The target is a carbohydrate binding protein with a CBMX2 domain from Dielma fastidiosa, possibly just one domain of it: MTFVVAEGNVSAIKNHTATVNPANYTIENGTISFTVEYLETLSVGEKNLTVITDKGNVPLKIIVVDTE

The starting binder is a nanobody, numbered sequentially along its chain: QVQLVESGGGSVQAGGSLRLSCAASGSIDSSLSWGWFRQAPGKEREGVAALDSRDGSAYYANSVKGRFTVSLDNAKNTVYLQMNSLKPEDTALYYCAAVFLLPTPSRFITIVYYWGQGTQVTVSA

Backbone model:
């Protein structure tokens, strides 16, 4: 599952003040790829992440939905 | 540059039906899927339904399964949310969104790329 950052170099991803462990994603050519394992750990609901770049911060919203 | 415009919201009594529409201006990236979301007063935004653009599969939040149906009209670049058997707890501002979609056995996970402006649905008892 991927997210493309148009400009800048990604240095970190934050969940509020906490840093998302870099082992949970990779970055290549401005594309952030989260592991399925990480995504499956997320609780139901809205996750408001911030992508930190040298060109500014980019919001990244993940929403987890229970189907059962 | 993609704009998403929702329409079809309104007021109905419990048990009623509404159909929401979401028209996209411009081409949505083929890797993006469609999502419907809602936000009730005092609550965080939650997912309602998704339509996988790759294979046409639909996914629903447990709370709406069997009552809501998502569908796509490719010719009009428009996605619909048919809402039947509406309940007061369905009252919310409903958003269309372009998303990356990962379905898993008991959930679906979205990364939201573009949001619409929202359309209000009010269901009175």
């Amino acid at each position: 599952m991927t997210f493309v950052v148009a400009e800048g170099n990604v240095s970190a991803i934050k969940n509020h003040t906490a840093t998302v462990n870099p082992a949970n994603y990779t970055i290549e050519n401005g594309t952030i790829s989260f592991t399925v394992e990480y995504l499956e750990t997320l609780s139901v609901g809205e996750k408001n992440l911030t992508v930190i770049t040298d060109k500014g911060n980019v919001p990244l919203k993940i929403i987890v939905v229970d189907t059962e | 540059q993609v704009q998403l415009v929702e329409s079809g919201g309104g007021s109905v009594q419990a048990g009623g039906s509404l159909r929401l529409s979401c028209a996209a201006s411009g081409s949505i990236d083929s890797s993006l899927s469609w999502g419907w979301f809602r936000q009730a007063p005092g609550k965080e935004r939650e997912g309602v339904a998704a339509l996988d653009s790759r294979d046409g599969s639909a996914y629903y939040a447990n709370s709406v399964k069997g009552r809501f149906t998502v569908s796509l009209d490719n010719a009009k670049n428009t996605v619909y949310l048919q809402m039947n058997s509406l309940k007061p707890e369905d009252t919310a501002l409903y958003y269309c969104a372009a998303v990356f979609l990962l379905p898993t056995p008991s959930r679906f996970i979205t990364i939201v790329y573009y949001w619409g402006q929202g359309t209000q649905v009010t269901v009175s008892a």

The structures and binding effects that follow, however plausible, are computed rather than measured.

If F108T is made in the binder's CDR3, is the predicted binding stronger or weaker?

Result: Much weaker. Phe108 forms a backbone hydrogen bond with the target's Val65 and lies against its Val65 and Thr67. Threonine keeps the bond but loses the side-chain contacts, suggesting that the large ring matters. A new salt bridge from binder Arg107 to target Asp66 does not compensate. The starting sequence remains the working design.

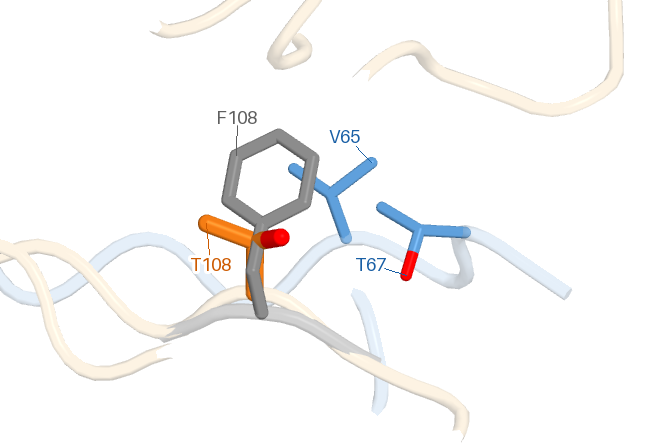
F108T beside target Val65 and Thr67, with the old side chain gray, the new one orange and target residues blue. Only one of the repeated predictions is pictured each time, with dashes for its possible hydrogen bonds; the description keeps to bonds found in a majority of the models.

What's the verdict on F100L, also in CDR3?

Result: Neutral, with predicted binding about unchanged. Phe100 rests on the target's Thr2, whereas leucine only grazes the target's first three residues. This ring appears to contribute little. The change is not kept.

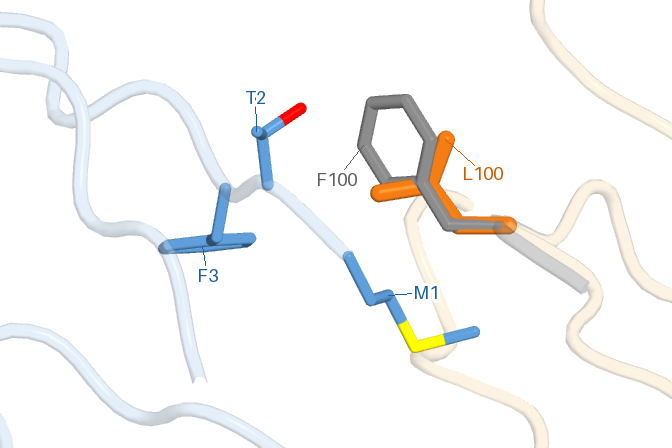
F100L with target Met1, Thr2 and Phe3.

If I111L/Y113Q in CDR3 is the only difference from the working design, does predicted binding stay the same?

Result: No, it increases. Ile111 sits among the target's hydrophobic Met1, Phe3, Phe34 and Leu60. Leucine keeps Phe34 and trades the others for Thr2, Val4, Leu39 and Ile62. Tyr113 contacts target Phe3 and hydrogen-bonds to the Val4 backbone, while glutamine merely brushes that strand. The contacts do not clearly explain the gain, and neither change can be credited alone. Both enter the working design.

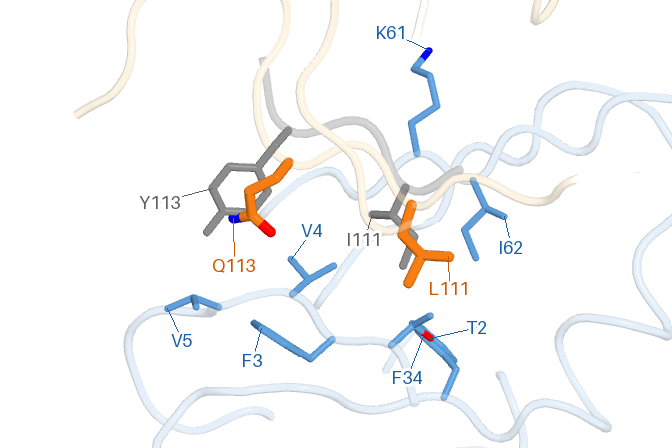
I111L/Y113Q with target Thr2, Phe3, Val4, Val5, Phe34, Lys61 and Ile62.

Would S106G, in CDR3, give a stronger or weaker binder in the model?

Result: Neither; it is comparable to before. Glycine gives up serine's contact with the target's Glu68 but preserves the backbone hydrogen bonds to its Thr67. The main chain seems to do the useful work here. Ser106 stays for now.

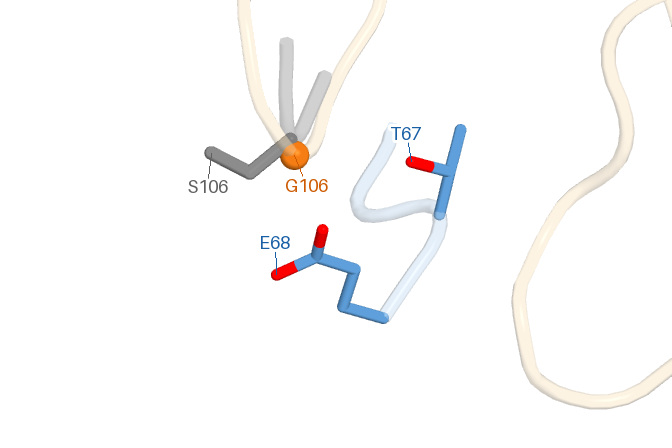
S106G with target Thr67 and Glu68.

How does the triple CDR3 mutant S106K/R107P/F108E fare?

Result: Very unfavourably, with far weaker predicted binding. The original residues hydrogen-bond to the target's Val65 and Thr67, and Arg107 also reaches the backbone of its Glu40 and Leu42. The mutant cannot be placed reliably, so its contacts are unknown. Proline removes a backbone hydrogen-bond donor, and glutamate replaces a ring with a negative charge near the target's acidic tail. Either could hurt, but the three changes cannot be separated, and all are dropped.

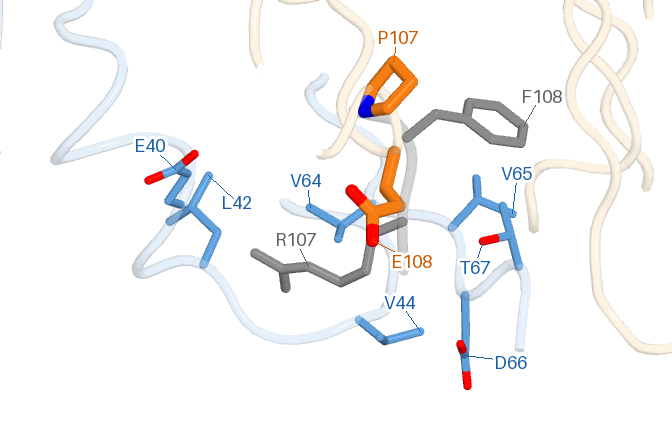
R107P/F108E, with the mutant laid onto the earlier design's pose, near target Glu40, Leu42, Val44 and Val64 through Thr67.

With I109V in CDR3 as the sole difference, is binding expected to stay the same?

Result: Yes, roughly. Valine is one carbon smaller than isoleucine but still meets the target's Leu39 and Val64. Either branched hydrophobic side chain seems adequate for this patch. The working design retains Ile109.

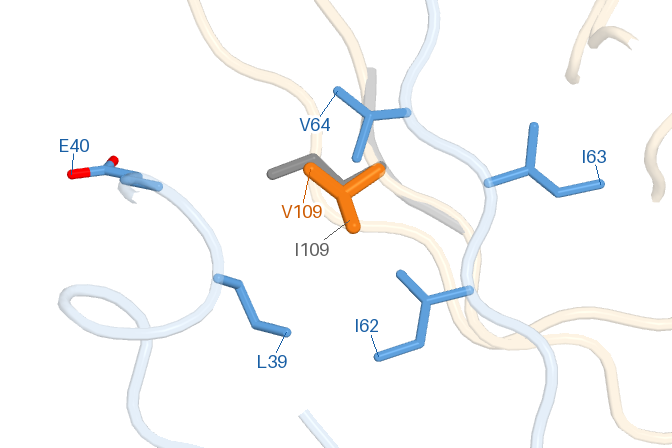
I109V with target Leu39, Glu40, Ile62, Ile63 and Val64.

If F100R/T104L is made in CDR3, is the modelled binding stronger or weaker?

Result: Neither; it is about as before. Phe100 lies against the target's Thr2 and Phe3. Arginine instead contacts Met1 and hydrogen-bonds to the backbone and side chain of Thr2, perhaps an even exchange of packing for polar bonds. Leu104 touches target Glu40 just as threonine does. Neither change is kept.

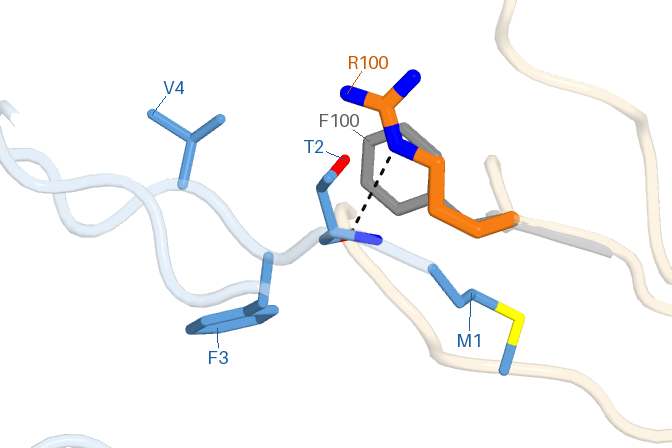
F100R with target Met1, Thr2, Phe3 and Val4.

What's the verdict on the CDR3 pair T104L/S106G?

Result: Neutral, with little movement in predicted binding. Leu104 preserves threonine's contact with the target's Glu40, and Gly106 again holds target Thr67 through its backbone while letting go of Glu68. A hydrophobic side chain probably has little to gain beside a charged glutamate. The working design stays as it is.

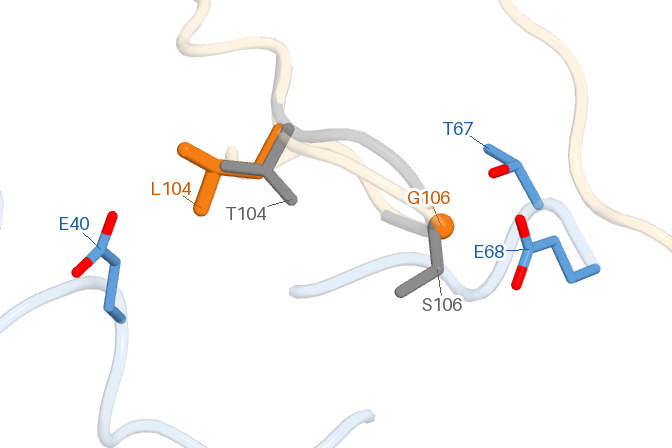
T104L/S106G with target Glu40, Thr67 and Glu68.

If S31H/F108P, spanning CDR1 and CDR3, is the only difference, does predicted binding hold steady?

Result: No, it falls sharply. Ser31 only skims the target's Phe3, and histidine finds no lasting contact. Pro108 retains a backbone bond to target Val65 and still touches Val65 and Thr67, so its contacts alone do not explain the drop. Proline has less surface than phenylalanine and may distort the strand, since binder Arg107 loses its bond to target Thr67. His31 could also contribute. Both changes are discarded.

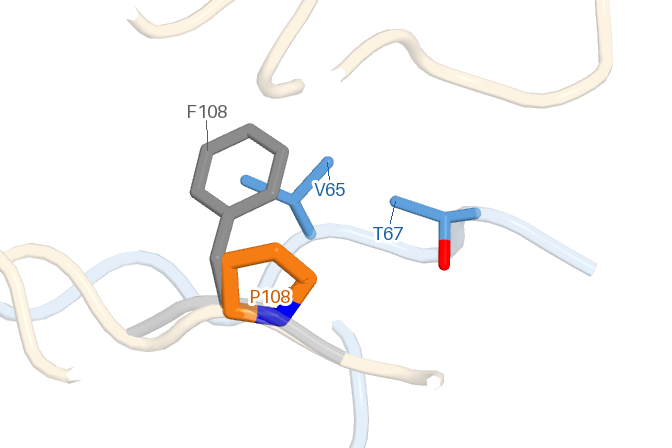
F108P with target Val65 and Thr67.

Would you expect S31G/F100R/S106G, across CDR1 and CDR3, to bind more strongly or more weakly?

Result: More strongly, according to the prediction. Gly31 loses serine's faint touch on the target's Phe3. Arg100 replaces the ring's contacts on target Thr2 and Phe3 with contacts on Met1 and Thr2, adding a hydrogen bond to the Thr2 backbone. Gly106 keeps the bonds to target Thr67. Binder Gln113 also settles against target Phe3 and bonds to the Val4 backbone.

A better fit along the target's first strand may explain the gain. F100R and S106G have each appeared in neutral mutants, and S31G is untested alone, so the credit belongs to the combination. All three join the working design.

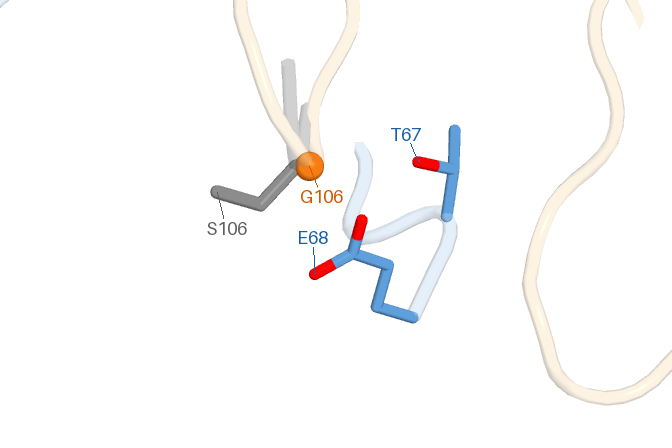
S106G with target Thr67 and Glu68.

What is the verdict on L102I/T110Y in CDR3?

Result: Strongly unfavourable, with much weaker binding predicted. Leu102 spans the target's Met1, Val36 and Leu39, but isoleucine reaches only Met1. Tyr110 keeps the main-chain pairing with target Ile63 and leans on that residue, but loses threonine's additional hydrogen bond to its backbone. Lost hydrophobic contact, the missing bond or both could be responsible. The pair is dropped.

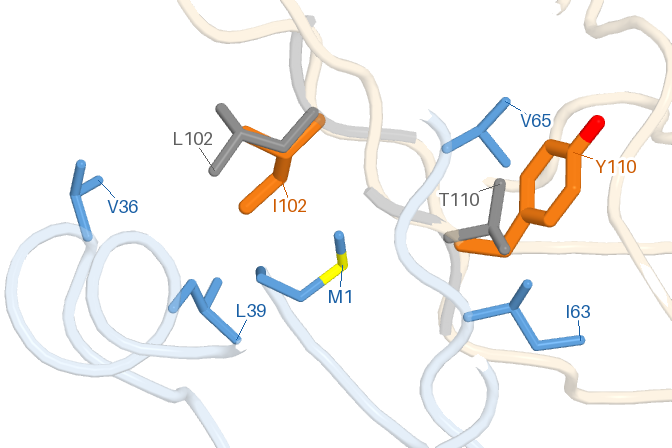
L102I/T110Y with target Met1, Val36, Leu39, Ile63 and Val65.

If the working design differs only by R107H/V112E in CDR3, is predicted binding unchanged?

Result: No, it decreases. Arg107 reaches the backbone of the target's Glu40 and Leu42. The shorter histidine loses those hydrogen bonds and lies along target Val64, Val65 and Asp66. Glu112 keeps valine's backbone bond to target Lys61 but forms no salt bridge with it, and binder Trp115 loses contact with that lysine. Arginine's reach plausibly matters, though glutamate's poorer fit to a strand may too. Neither change is kept.

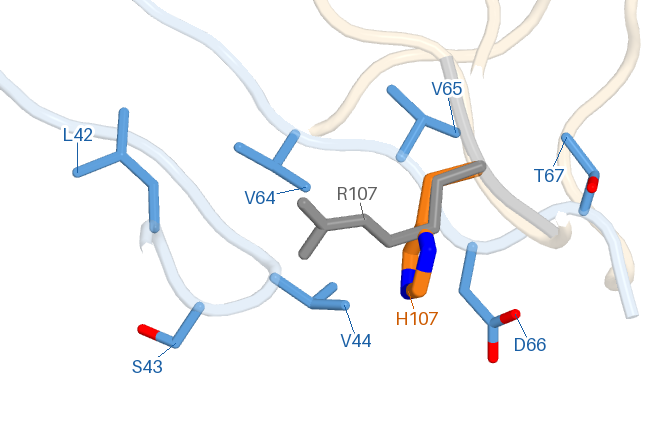
R107H with target Leu42, Ser43, Val44 and Val64 through Thr67.

If F108G is made in CDR3, is the predicted binder stronger or weaker?

Result: Far weaker. The backbone bond to the target's Val65 survives, but the ring's contacts with Val65 and Thr67 vanish, and no other contact changes. Glycine may also loosen the strand. Together with F108T, this is good evidence that backbone pairing alone is insufficient here. Phe108 stays.

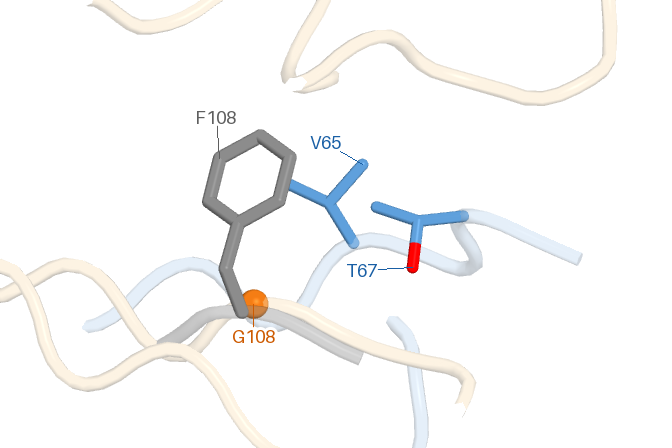
F108G with target Val65 and Thr67.

How does L101F/G106K, in CDR3, fare?

Result: Unfavourably, with weaker predicted binding. Residue 101 hardly reaches the target's Met1 as either leucine or phenylalanine. Lys106 keeps glycine's backbone bonds to target Thr67 and adds contact with Glu68, though no salt bridge. Binder Gln113 loses some contact with target Val4, but the contacts offer no clear explanation. Both changes are set aside.

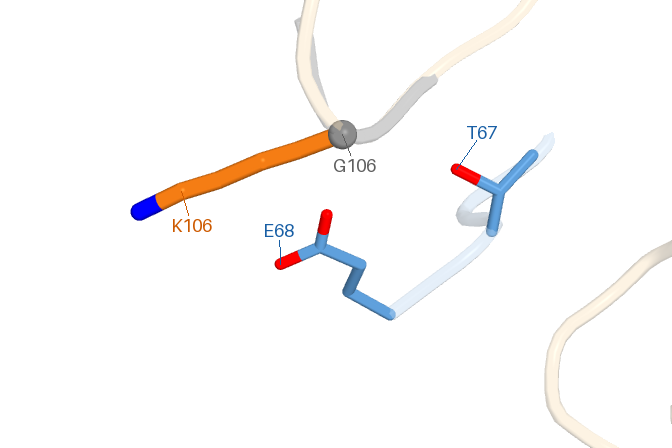
G106K with target Thr67 and Glu68.

With L101F/L111S/Q113K in CDR3 as the only difference, does modelled binding remain the same?

Result: No, it declines. Phe101, like leucine, stays at the fringe of the target's Met1. Leu111 sits among target Met1, Phe3, Phe34, Leu60 and Ile62, of which serine keeps only Phe3. Serine bonds to the target's Lys61 backbone, but binder Val112 loses its own bond there. Lys113 gives up glutamine's hold on target Phe3 and Val4. A small polar residue in a hydrophobic pocket is a likely cause, though it is not isolated. None of the changes is kept.

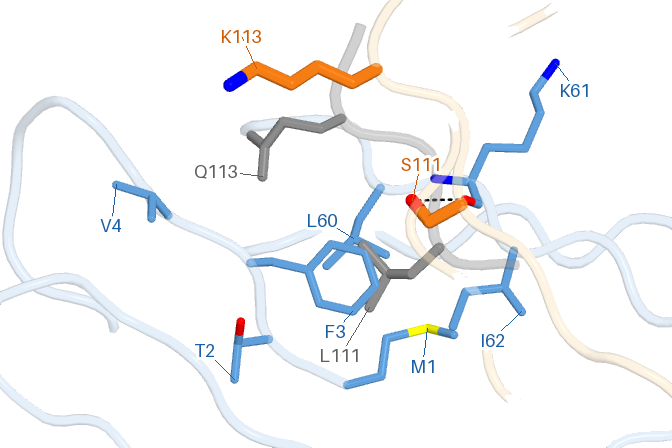
L111S/Q113K with target Met1 through Val4, Leu60, Lys61 and Ile62.

Would L111I, in CDR3, make for stronger or weaker predicted binding?

Result: Stronger. Isoleucine keeps leucine's contacts with the target's Met1, Phe3, Phe34 and Leu60, losing Ile62. Framework Arg45 of the binder gains a hydrogen bond to target Glu46, while binder Arg100 loses its bond to the Thr2 backbone. Isoleucine's branch near the main chain suits strands, which may explain the gain better than the contacts do. This return to the starting residue is kept. It hints that the earlier I111L/Y113Q gain owed more to glutamine, although the surrounding sequence has since changed.

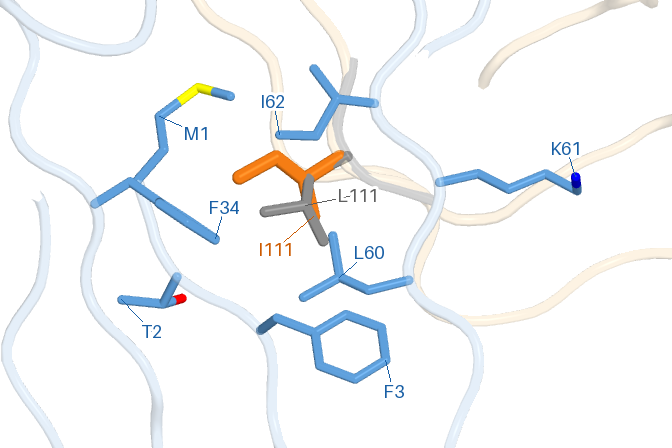
L111I with target Met1, Thr2, Phe3, Phe34, Leu60, Lys61 and Ile62.

The best design overall carries S31G/F100R/S106G/Y113Q. It has a confidently modelled interface and is predicted to bind far better than the starting nanobody.

Its sequence is: QVQLVESGGGSVQAGGSLRLSCAASGSIDSGLSWGWFRQAPGKEREGVAALDSRDGSAYYANSVKGRFTVSLDNAKNTVYLQMNSLKPEDTALYYCAAVRLLPTPGRFITIVQYWGQGTQVTVSA

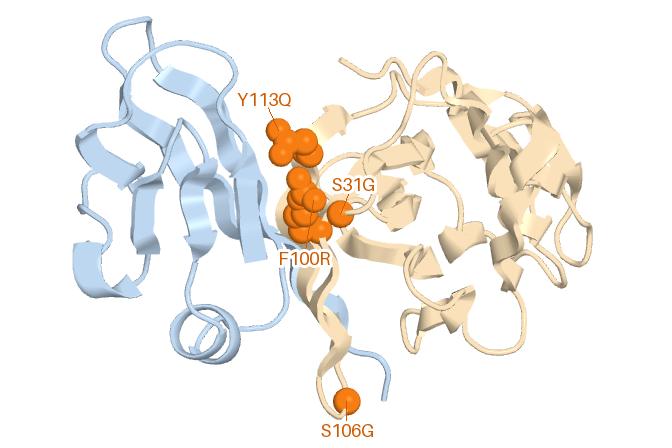
The whole final complex, with the target pale blue, the binder pale orange and side chains that differ from the start shown as orange spheres.

For this target, the predictions favour a CDR3 that pairs like a strand with the target's Lys61 to Thr67, through the backbones of binder residues 106, 108, 110 and 112. The binder's framework supports it, with Phe37 and Trp115 against target Ile63, and Asn62 and Lys65 holding the target's tail.

The clearest side-chain preferences are phenylalanine at binder position 108, covering target Val65 and Thr67, and a hydrophobic residue at 111, preferably isoleucine, among target Met1, Phe3, Phe34 and Leu60. Position 109 accepts isoleucine or valine. Evidence from combined changes also favours retaining Leu102 for hydrophobic contact, Arg107 for its long polar reach, Thr110 for its extra hydrogen bond, and Val112. Gly31, Arg100, Gly106 and Gln113 do well together, though none is shown to help alone.

The predictions argue most firmly against shrinking residue 108. They also caution against proline in the paired stretch, a small polar residue at 111, and adding a charge merely because an opposite one lies nearby on the target.